# Design review: a minibinder for a NifU N-terminal domain protein

Target, a NIF system FeS cluster assembly NifU N-terminal domain-containing protein: MNDFAKLFEFEDLGQVLVMLDRGDDGPEVRLYFKPDGLGVCSVACSNFPGDEDEQWDHAEKGFATVDSQGVHSIVAKAMKVVPASLG

Starting design, a 65-residue minibinder: GRLRIIRRPIVDDDGREMTLEIWEDPDGRLSLEEFIEKYGPPGIKNPERRERAKRRALEVLRAAQ

Backbone model:
């Protein structure tokens, strides 16, 4: 168990890695997933309001609420956009 | 082929806007772990943050084996 990552596995979506980390725009919660036949994609929530301490609080609270159902919903929605972007 | 990176906004069920980064890779048979080892974690460009994120992501993925 670790306090910066959650790993999920879905029959229809494969592995999804969720990371609490410092990204380019400050604290973030970033989901990594792999559509069939493509490279790894990511989707992130970042640019939280406030100073750095407040941004970390937002990111940590968001990460704490990550669960299988929420991850599936976000990634499934993202996967619908991926095929349309490729034509 | 070549690596092509596409960025799109996406909205979750609560209305929060998020950024989707898509990597097109002609060798798209790599696993999540293999891709991150070879190309690094999508969405982080700063070299020090990217290397840290890569190492931490691989630690998690390898422990799950």
């Amino acid at each position: 168990m670790n306090d910066f990552a959650k790993l999920f596995e879905f029959e229809d979506l494969g592995q999804v890695l969720v990371m609490l980390d410092r990204g380019d725009d400050g604290p973030e919660v970033r989901l990594y997933f792999k559509p069939d036949g493509l490279g790894v994609c990511s989707v992130a929530c970042s640019n939280f309001p406030g100073d750095e301490d407040e941004q970390w609080d937002h990111a940590e609270k968001g990460f704490a609420t990550v669960d299988s159902q929420g991850v599936h919903s976000i990634v499934a929605k993202a996967m619908k956009v991926v095929p349309a972007s490729l034509g | 082929g070549r690596l092509r990176i596409i960025r799109r906004p996406i909205v979750d069920d609560d209305g929060r806007e998020m950024t989707l980064e898509i990597w097109e890779d002609p060798d798209g048979r790599l696993s999540l772990e293999e891709f991150i080892e070879k190309y690094g974690p999508p969405g982080i460009k700063n070299p020090e943050r990217r290397e840290r994120a890569k190492r931490r992501a691989l630690e998690v993925l390898r422990a799950a084996q």

The site spans the target's sheet and a neighboring helix. The binder's second strand pairs with the target's backbone at Ser42, and its two strands cover a nonpolar patch that includes target Phe33, Cys41, Val43, Ala78 and Val81. The binder's helices and the loop between them lie over target Leu7, Leu17, Met19, Tyr32 and Val40, with charged Asp21, Asp24 and Arg30 nearby. All structures here are modeled, and every binding outcome is a prediction from them, not a measurement.

Trial 1. F35N+R49N leaves predicted affinity about the same. Binder Asn35 rests against target Gly39 and Val40, as the phenylalanine does. Asn49 removes a positive charge from beside target Arg22 and hydrogen-bonds to target Asp24 and the Gly23 backbone. That benefit may offset the lost nonpolar surface at 35, or both changes may matter little. The starting sequence remains the working design.

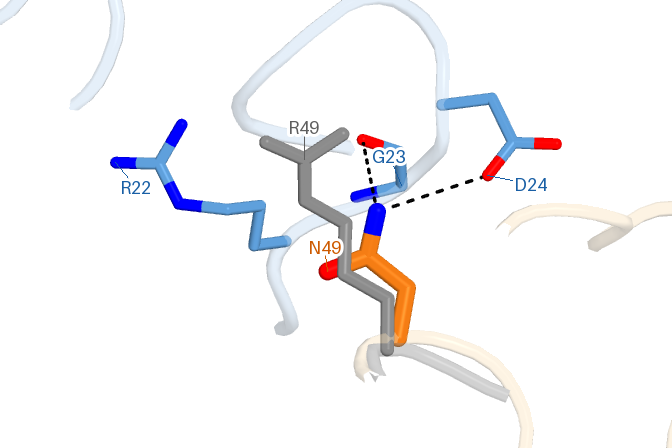
R49N beside target Arg22, Gly23 and Asp24, with the old side chain gray, the new one orange and target residues blue. Dashes in these pictures mark polar contacts in a single prediction; the text goes by what most predictions agree on, which may be fewer bonds.

Trial 2. D12Q+A53R+R56K+A57L is a poorer predicted binder. Binder Lys56 stays against target Phe4 but loses the arginine's salt bridge to target Asp21, which binder Arg53 now pairs with. Binder Leu57 reaches target Leu17 as well as Met19, and binder Gln12 meets target Ile74. The added contacts do not explain the loss, though two larger side chains on one helix face may crowd the sheet.

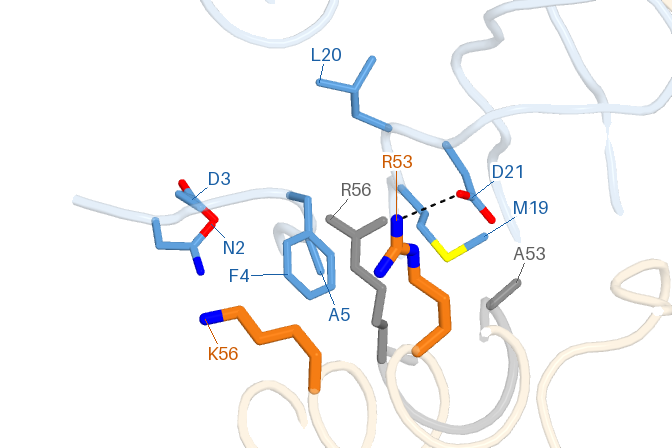
R56K and A53R near target Phe4, Met19 and Asp21.

Trial 3. With E21I+P42W, computed binding goes down. Binder Ile21 keeps the backbone pairing with target Ser42, which needs no particular side chain. Binder Trp42 hydrogen-bonds to target Tyr32 but gives up the proline's contacts with target Val40 and Ser42, and the binder shifts. A large ring probably fits poorly where a compact proline shapes the loop, although losing the acid at 21 may also count.

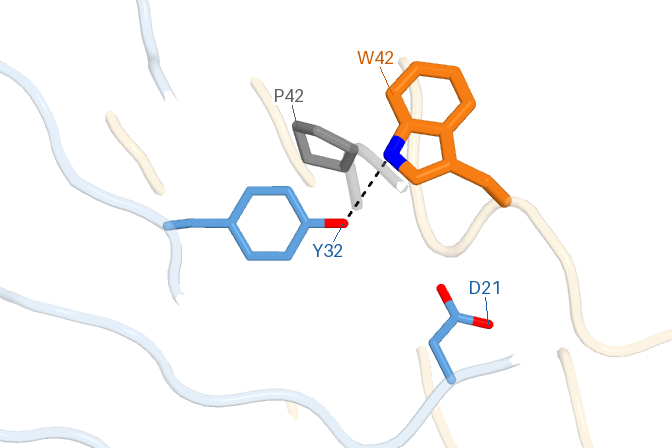
P42W with target Asp21 and Tyr32, the old binder overlaid on the new pose.

Trial 4. R49T+A57F gives a predicted loss. Binder Thr49 moves from target Arg22 to Gly23, removing a like-charge pairing. Binder Phe57 trades the alanine's contact with target Met19 for Leu17 and Tyr32, while binder Leu32 and Leu61 lose some of their own contacts. The ring may be displacing its neighbors.

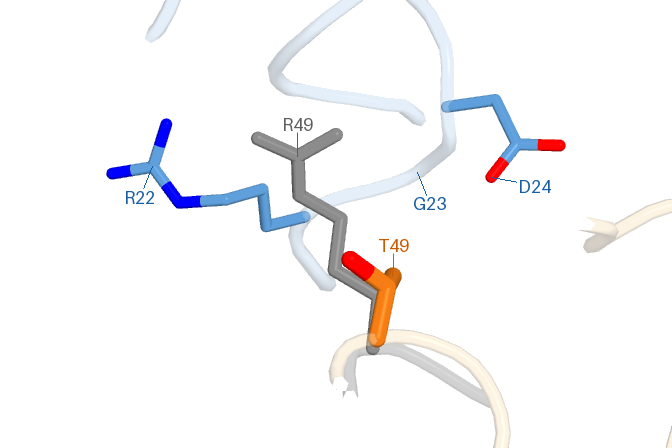
R49T beside target Arg22, Gly23 and Asp24.

Trial 5. Predicted affinity is lower for R8M+I22L+D25E+P42F. Binder Met8 keeps the contact with target Val81, binder Leu22 slides from target Cys41 toward Val81, and binder Glu25 only grazes the target. Binder Phe42 loses the proline's snug fit against target Tyr32 and Val40 and its backbone hydrogen bond to target Ser42. As in trial 3, an aromatic at 42 accompanies a shifted pose, making it the likeliest cause.

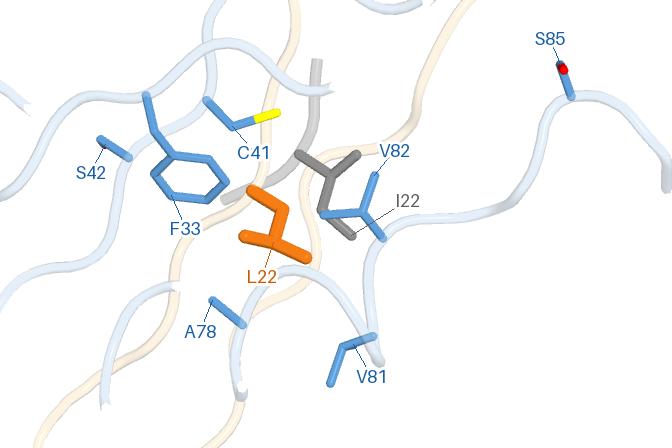
I22L among target Phe33, Cys41, Val81 and Val82.

Trial 6. R16Y+L32E+F35L+G43F brings a large predicted loss. The model finds no reliable placement for the binder, so only the old contacts are informative. Binder Leu32 lies against target Gln15, Tyr32, Phe33 and Val40, a mostly nonpolar setting where a glutamate would be costly to bury. The other changes disturb binder contacts with target Cys45, Val40 and Arg30, and may contribute too.

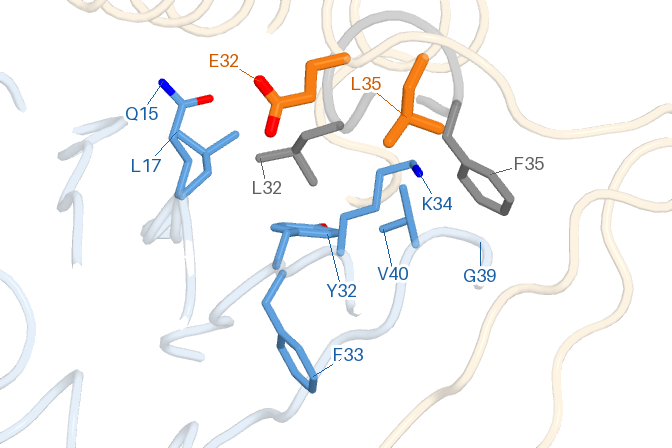
L32E and F35L with target Gln15, Tyr32, Phe33 and Val40.

Trial 7. Computed binding goes down with R8G+L61Y. Binder Gly8 has no side chain to lay against target Val81, and glycine tends to destabilize a strand. Binder Tyr61 touches target Leu7 but not Leu17, where the leucine reaches both. Either change could account for the result.

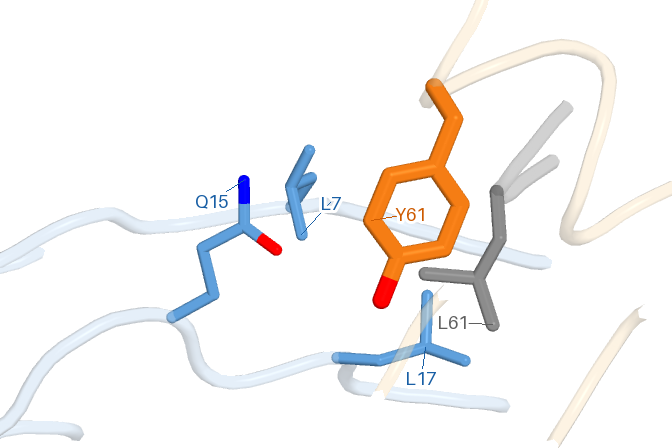
L61Y beside target Leu7, Gln15 and Leu17.

Trial 8. F35M+L61S is a much poorer predicted binder. Binder Met35 keeps target Val40 but loses Gly39. Binder Ser61 leaves target Leu17 and hardly reaches Leu7. Since position 35 accepts asparagine in trial 1 with no net loss, the small polar residue at 61 is the stronger suspect: it cannot cover the two target leucines.

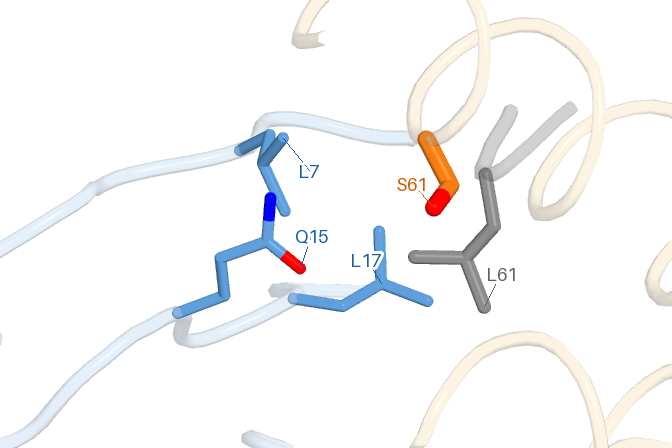
L61S beside target Leu7, Gln15 and Leu17.

Trial 9. I10F+I44V gives a predicted gain. Binder Phe10 keeps the isoleucine's contacts with target Val43 and Ala78 and extends to target Lys77, whose long aliphatic stem suits a ring. Binder Val44 brushes the same target residues as the isoleucine it replaces. Fuller coverage of the junction between the target's strand and helix plausibly explains the gain. Both changes enter the working design.

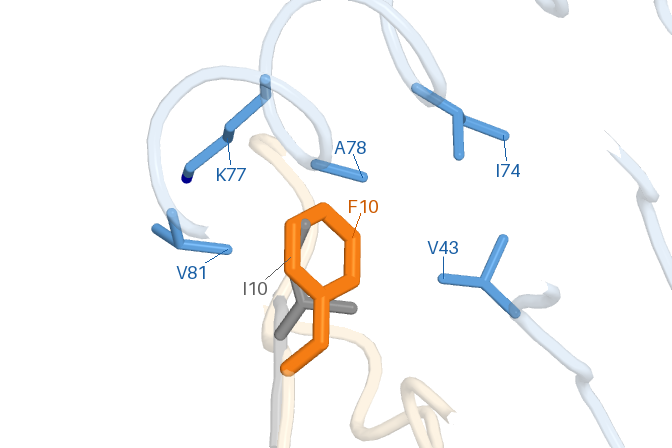
I10F between target Val43, Lys77 and Ala78.

Trial 10. For F10M+L20F+I22A+D25E, predicted affinity is lower. Binder Met10 meets the same target residues as the ring it replaces, and binder Glu25 reaches target Gly39. Binder Phe20 spreads across the nonpolar patch from target Phe33 to Val82, while binder Ala22 keeps target Cys41 but loses Val82. The broader contact at 20 evidently does not pay for the whole set, perhaps because positions 10 and 22 now fill their spaces less well.

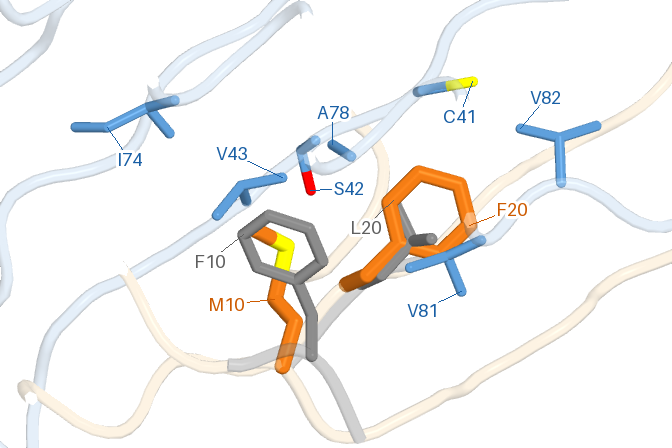
L20F and F10M against target Cys41, Val43, Ala78, Val81 and Val82.

Trial 11. I5K+F10I+R29S+R52E sends computed binding sharply down. Binder positions 5 and 29 make no lasting target contact before or after. Binder Ile10 exchanges target Lys77 for Val81, undoing one of the changes from trial 9. Binder Glu52 breaks the arginine's salt bridge to target Asp21 and puts a negative charge near that acid. The charge reversal and the lost ring probably share the cost.

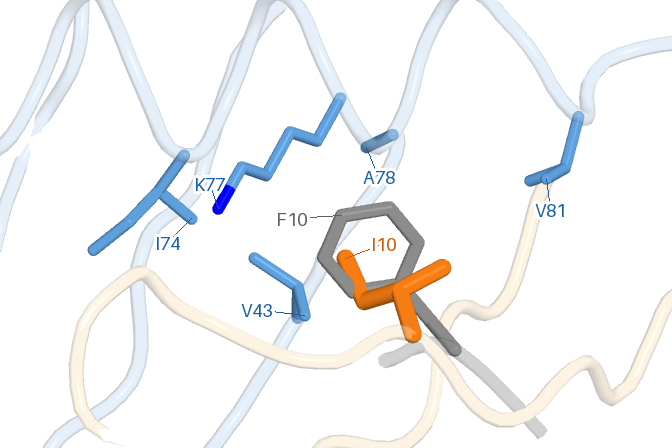
F10I among target Val43, Lys77, Ala78 and Val81.

Trial 12. E21D+G43H is a better predicted binder. Binder Asp21 retains the backbone pairing with target Ser42 and adds a salt bridge to target Arg30. Binder Gly43 offers only a backbone hydrogen bond to that arginine, whereas His43 lies against target Glu28, Arg30 and Tyr32 and hydrogen-bonds to Glu28 and Tyr32. A polar ring suits this mix of charged and aromatic groups, and binder Trp23 also settles against target Tyr32 and Val40. The two changes are carried forward, their separate shares unknown.

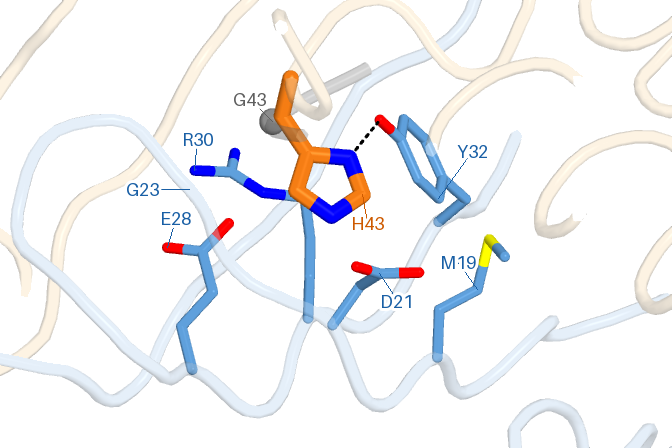
G43H with target Glu28, Arg30 and Tyr32, the old binder overlaid on the new pose.

Trial 13. Computed binding goes up with I5R+R16Q+G28K+R29I. Binder Arg5 forms a salt bridge to target Asp24 where the isoleucine makes no stable contact, although it also sits close to the positive target Arg30. Binder Arg7 pairs with the same aspartate, and binder Ile29 adds target Leu38 to its contact with Gly37. Binder Gln16 lets go of target Cys45, and binder Lys28 stays clear of the target. The new charge pairs and nonpolar loop contact are plausible sources of the gain, and all four changes join the working design.

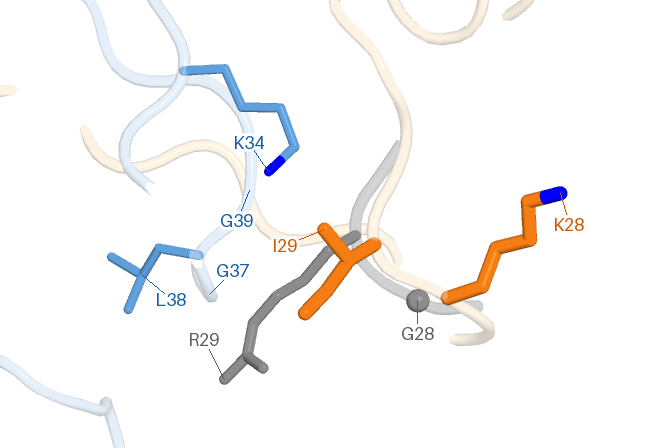
R29I and G28K beside target Lys34, Gly37, Leu38 and Gly39.

Trial 14. L20K+E24G results in a large predicted loss. Binder Leu20 sits among target Phe33, Cys41, Val81 and Val82, but Lys20 keeps only Val81, hydrogen-bonding to its backbone. Binder Gly24 nearly loses touch with target Leu86. A charge in the middle of the nonpolar patch is probably the main cost, and glycine may also loosen the binder strand that pairs with the target.

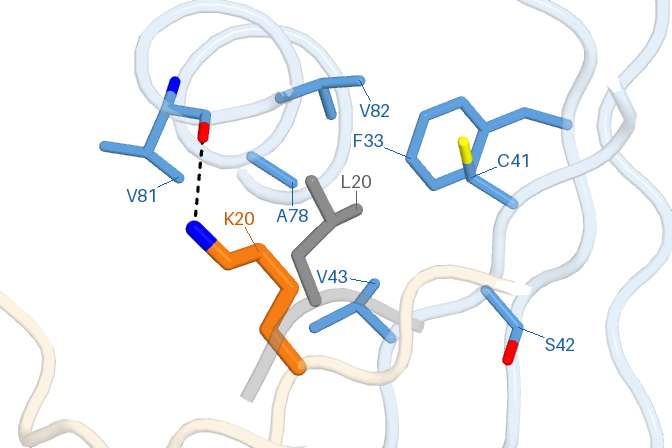
L20K among target Phe33, Cys41, Val81 and Val82.

Trial 15. Predicted affinity is lower with I29V+A57D. The shorter binder Val29 draws back from target Gly37 and Leu38. Binder Asp57 touches target Leu17 and Met19 as the alanine does, but these offer a carboxylate no partner. The salt bridges from binder Arg5 and Arg7 to target Asp24 also disappear, so the loss may have several sources.

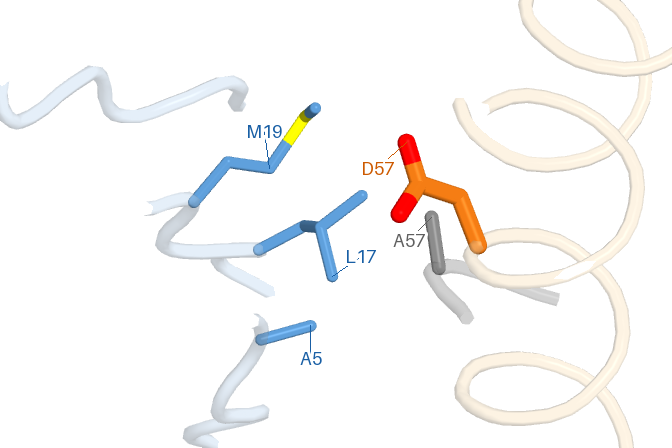
A57D over target Ala5, Leu17 and Met19.

Trial 16. I29L+P41W+L61S+A64I is a far poorer predicted binder. Binder Leu29 preserves the contacts with target Gly37 and Leu38, and binder Trp41 adds target Leu17 to Met19 and Tyr32. Binder Ile64 finds no consistent partner, and binder Ser61 again pulls away from target Leu7. Both designs containing L61S lose heavily, which points to that change, though replacing a loop proline may hurt as well.

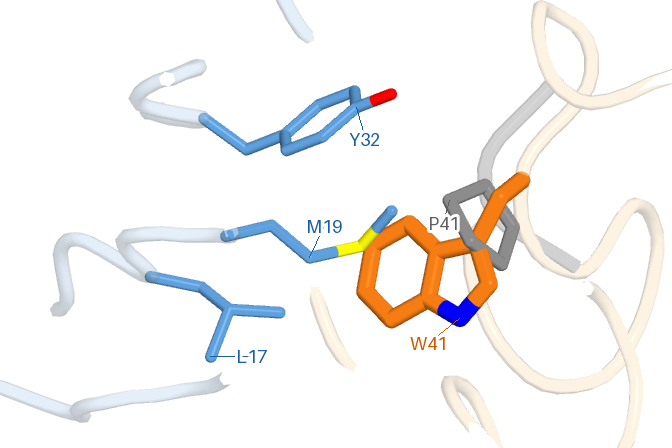
P41W against target Leu17, Met19 and Tyr32.

Trial 17. With D21N+P42M, computed binding goes down steeply. Binder Asn21 keeps the backbone pairing with target Ser42 but loses the aspartate's additional hydrogen bond to that serine and its salt bridge to target Arg30. Binder Met42 replaces the proline's close fit against target Tyr32 with a backbone hydrogen bond. The binder's salt bridges to target Asp24 go too. Lost charge pairing and a more flexible loop are both credible causes.

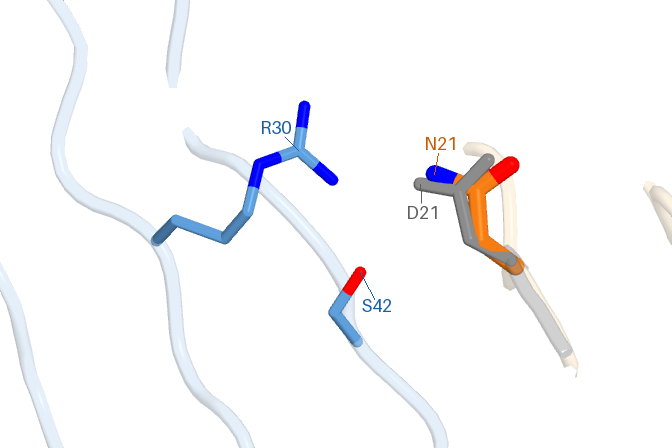
D21N beside target Arg30 and Ser42.

Trial 18. I29D+L61V gives a predicted loss. Binder Asp29 trades nonpolar contact with target Gly37 and Leu38 for a salt bridge to target Lys34. Binder Val61 only skims target Leu7, and binder Leu20 loses target Phe33 and Cys41. One surface salt bridge apparently cannot make up for the thinner nonpolar contact.

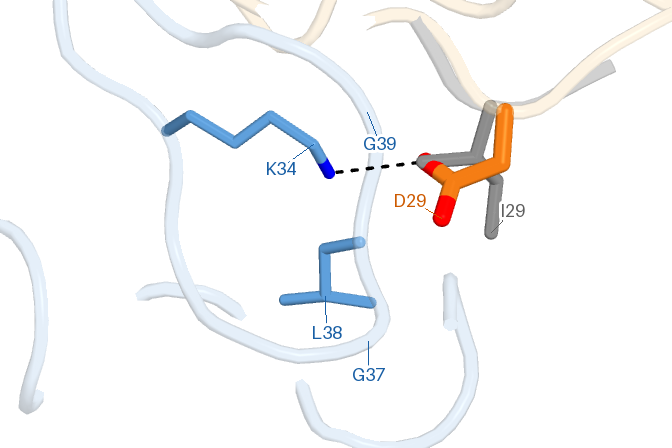
I29D beside target Lys34, Gly37, Leu38 and Gly39.

The best design overall is the one from trial 13, carrying I5R+I10F+R16Q+E21D+G28K+R29I+G43H+I44V. It is a far better predicted binder than the start, with a confidently modeled interface.

Final design: GRLRRIRRPFVDDDGQEMTLDIWEDPDKILSLEEFIEKYGPPHVKNPERRERAKRRALEVLRAAQ

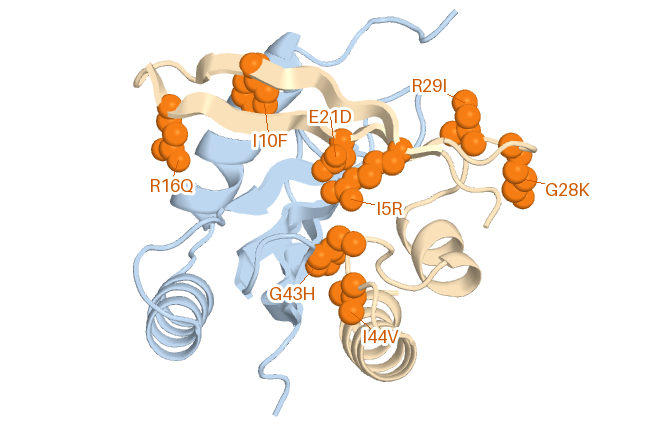
The whole final complex, with the target pale blue, the binder pale orange and the side chains that differ from the start as orange spheres.

The predictions favor a binder strand paired with the target's backbone at Val40 and Ser42, with nonpolar side chains covering the adjacent patch. These are binder Phe10 against target Val43, Ala78 and Val81, binder Leu20 against target Phe33, Cys41, Val81 and Val82, and binder Ile22 against target Cys41 and Leu86. Elsewhere they favor binder Trp23 and Leu32 over target Val40, binder Ile29 at target Leu38, a small binder Ala57 over target Leu17 and Met19, and a full-length binder Leu61 against target Leu7.

At the polar edge, the predictions favor an aspartate at binder 21 facing target Arg30 and a histidine at binder 43 between target Glu28 and Tyr32, next to an unchanged binder Pro42. Arginines suit the target's acids, with binder Arg5 and Arg7 at Asp24 and binder Arg49 at Asp21.

The predictions disfavor charge at binder 20, 32 or 57, an acid at binder 52, larger residues at binder 42 or 57, and shorter ones at binder 61. Every trial combines changes, so these preferences are inferences, firmest where a pattern repeats, as it does for binder Pro42, Ala57 and Leu61.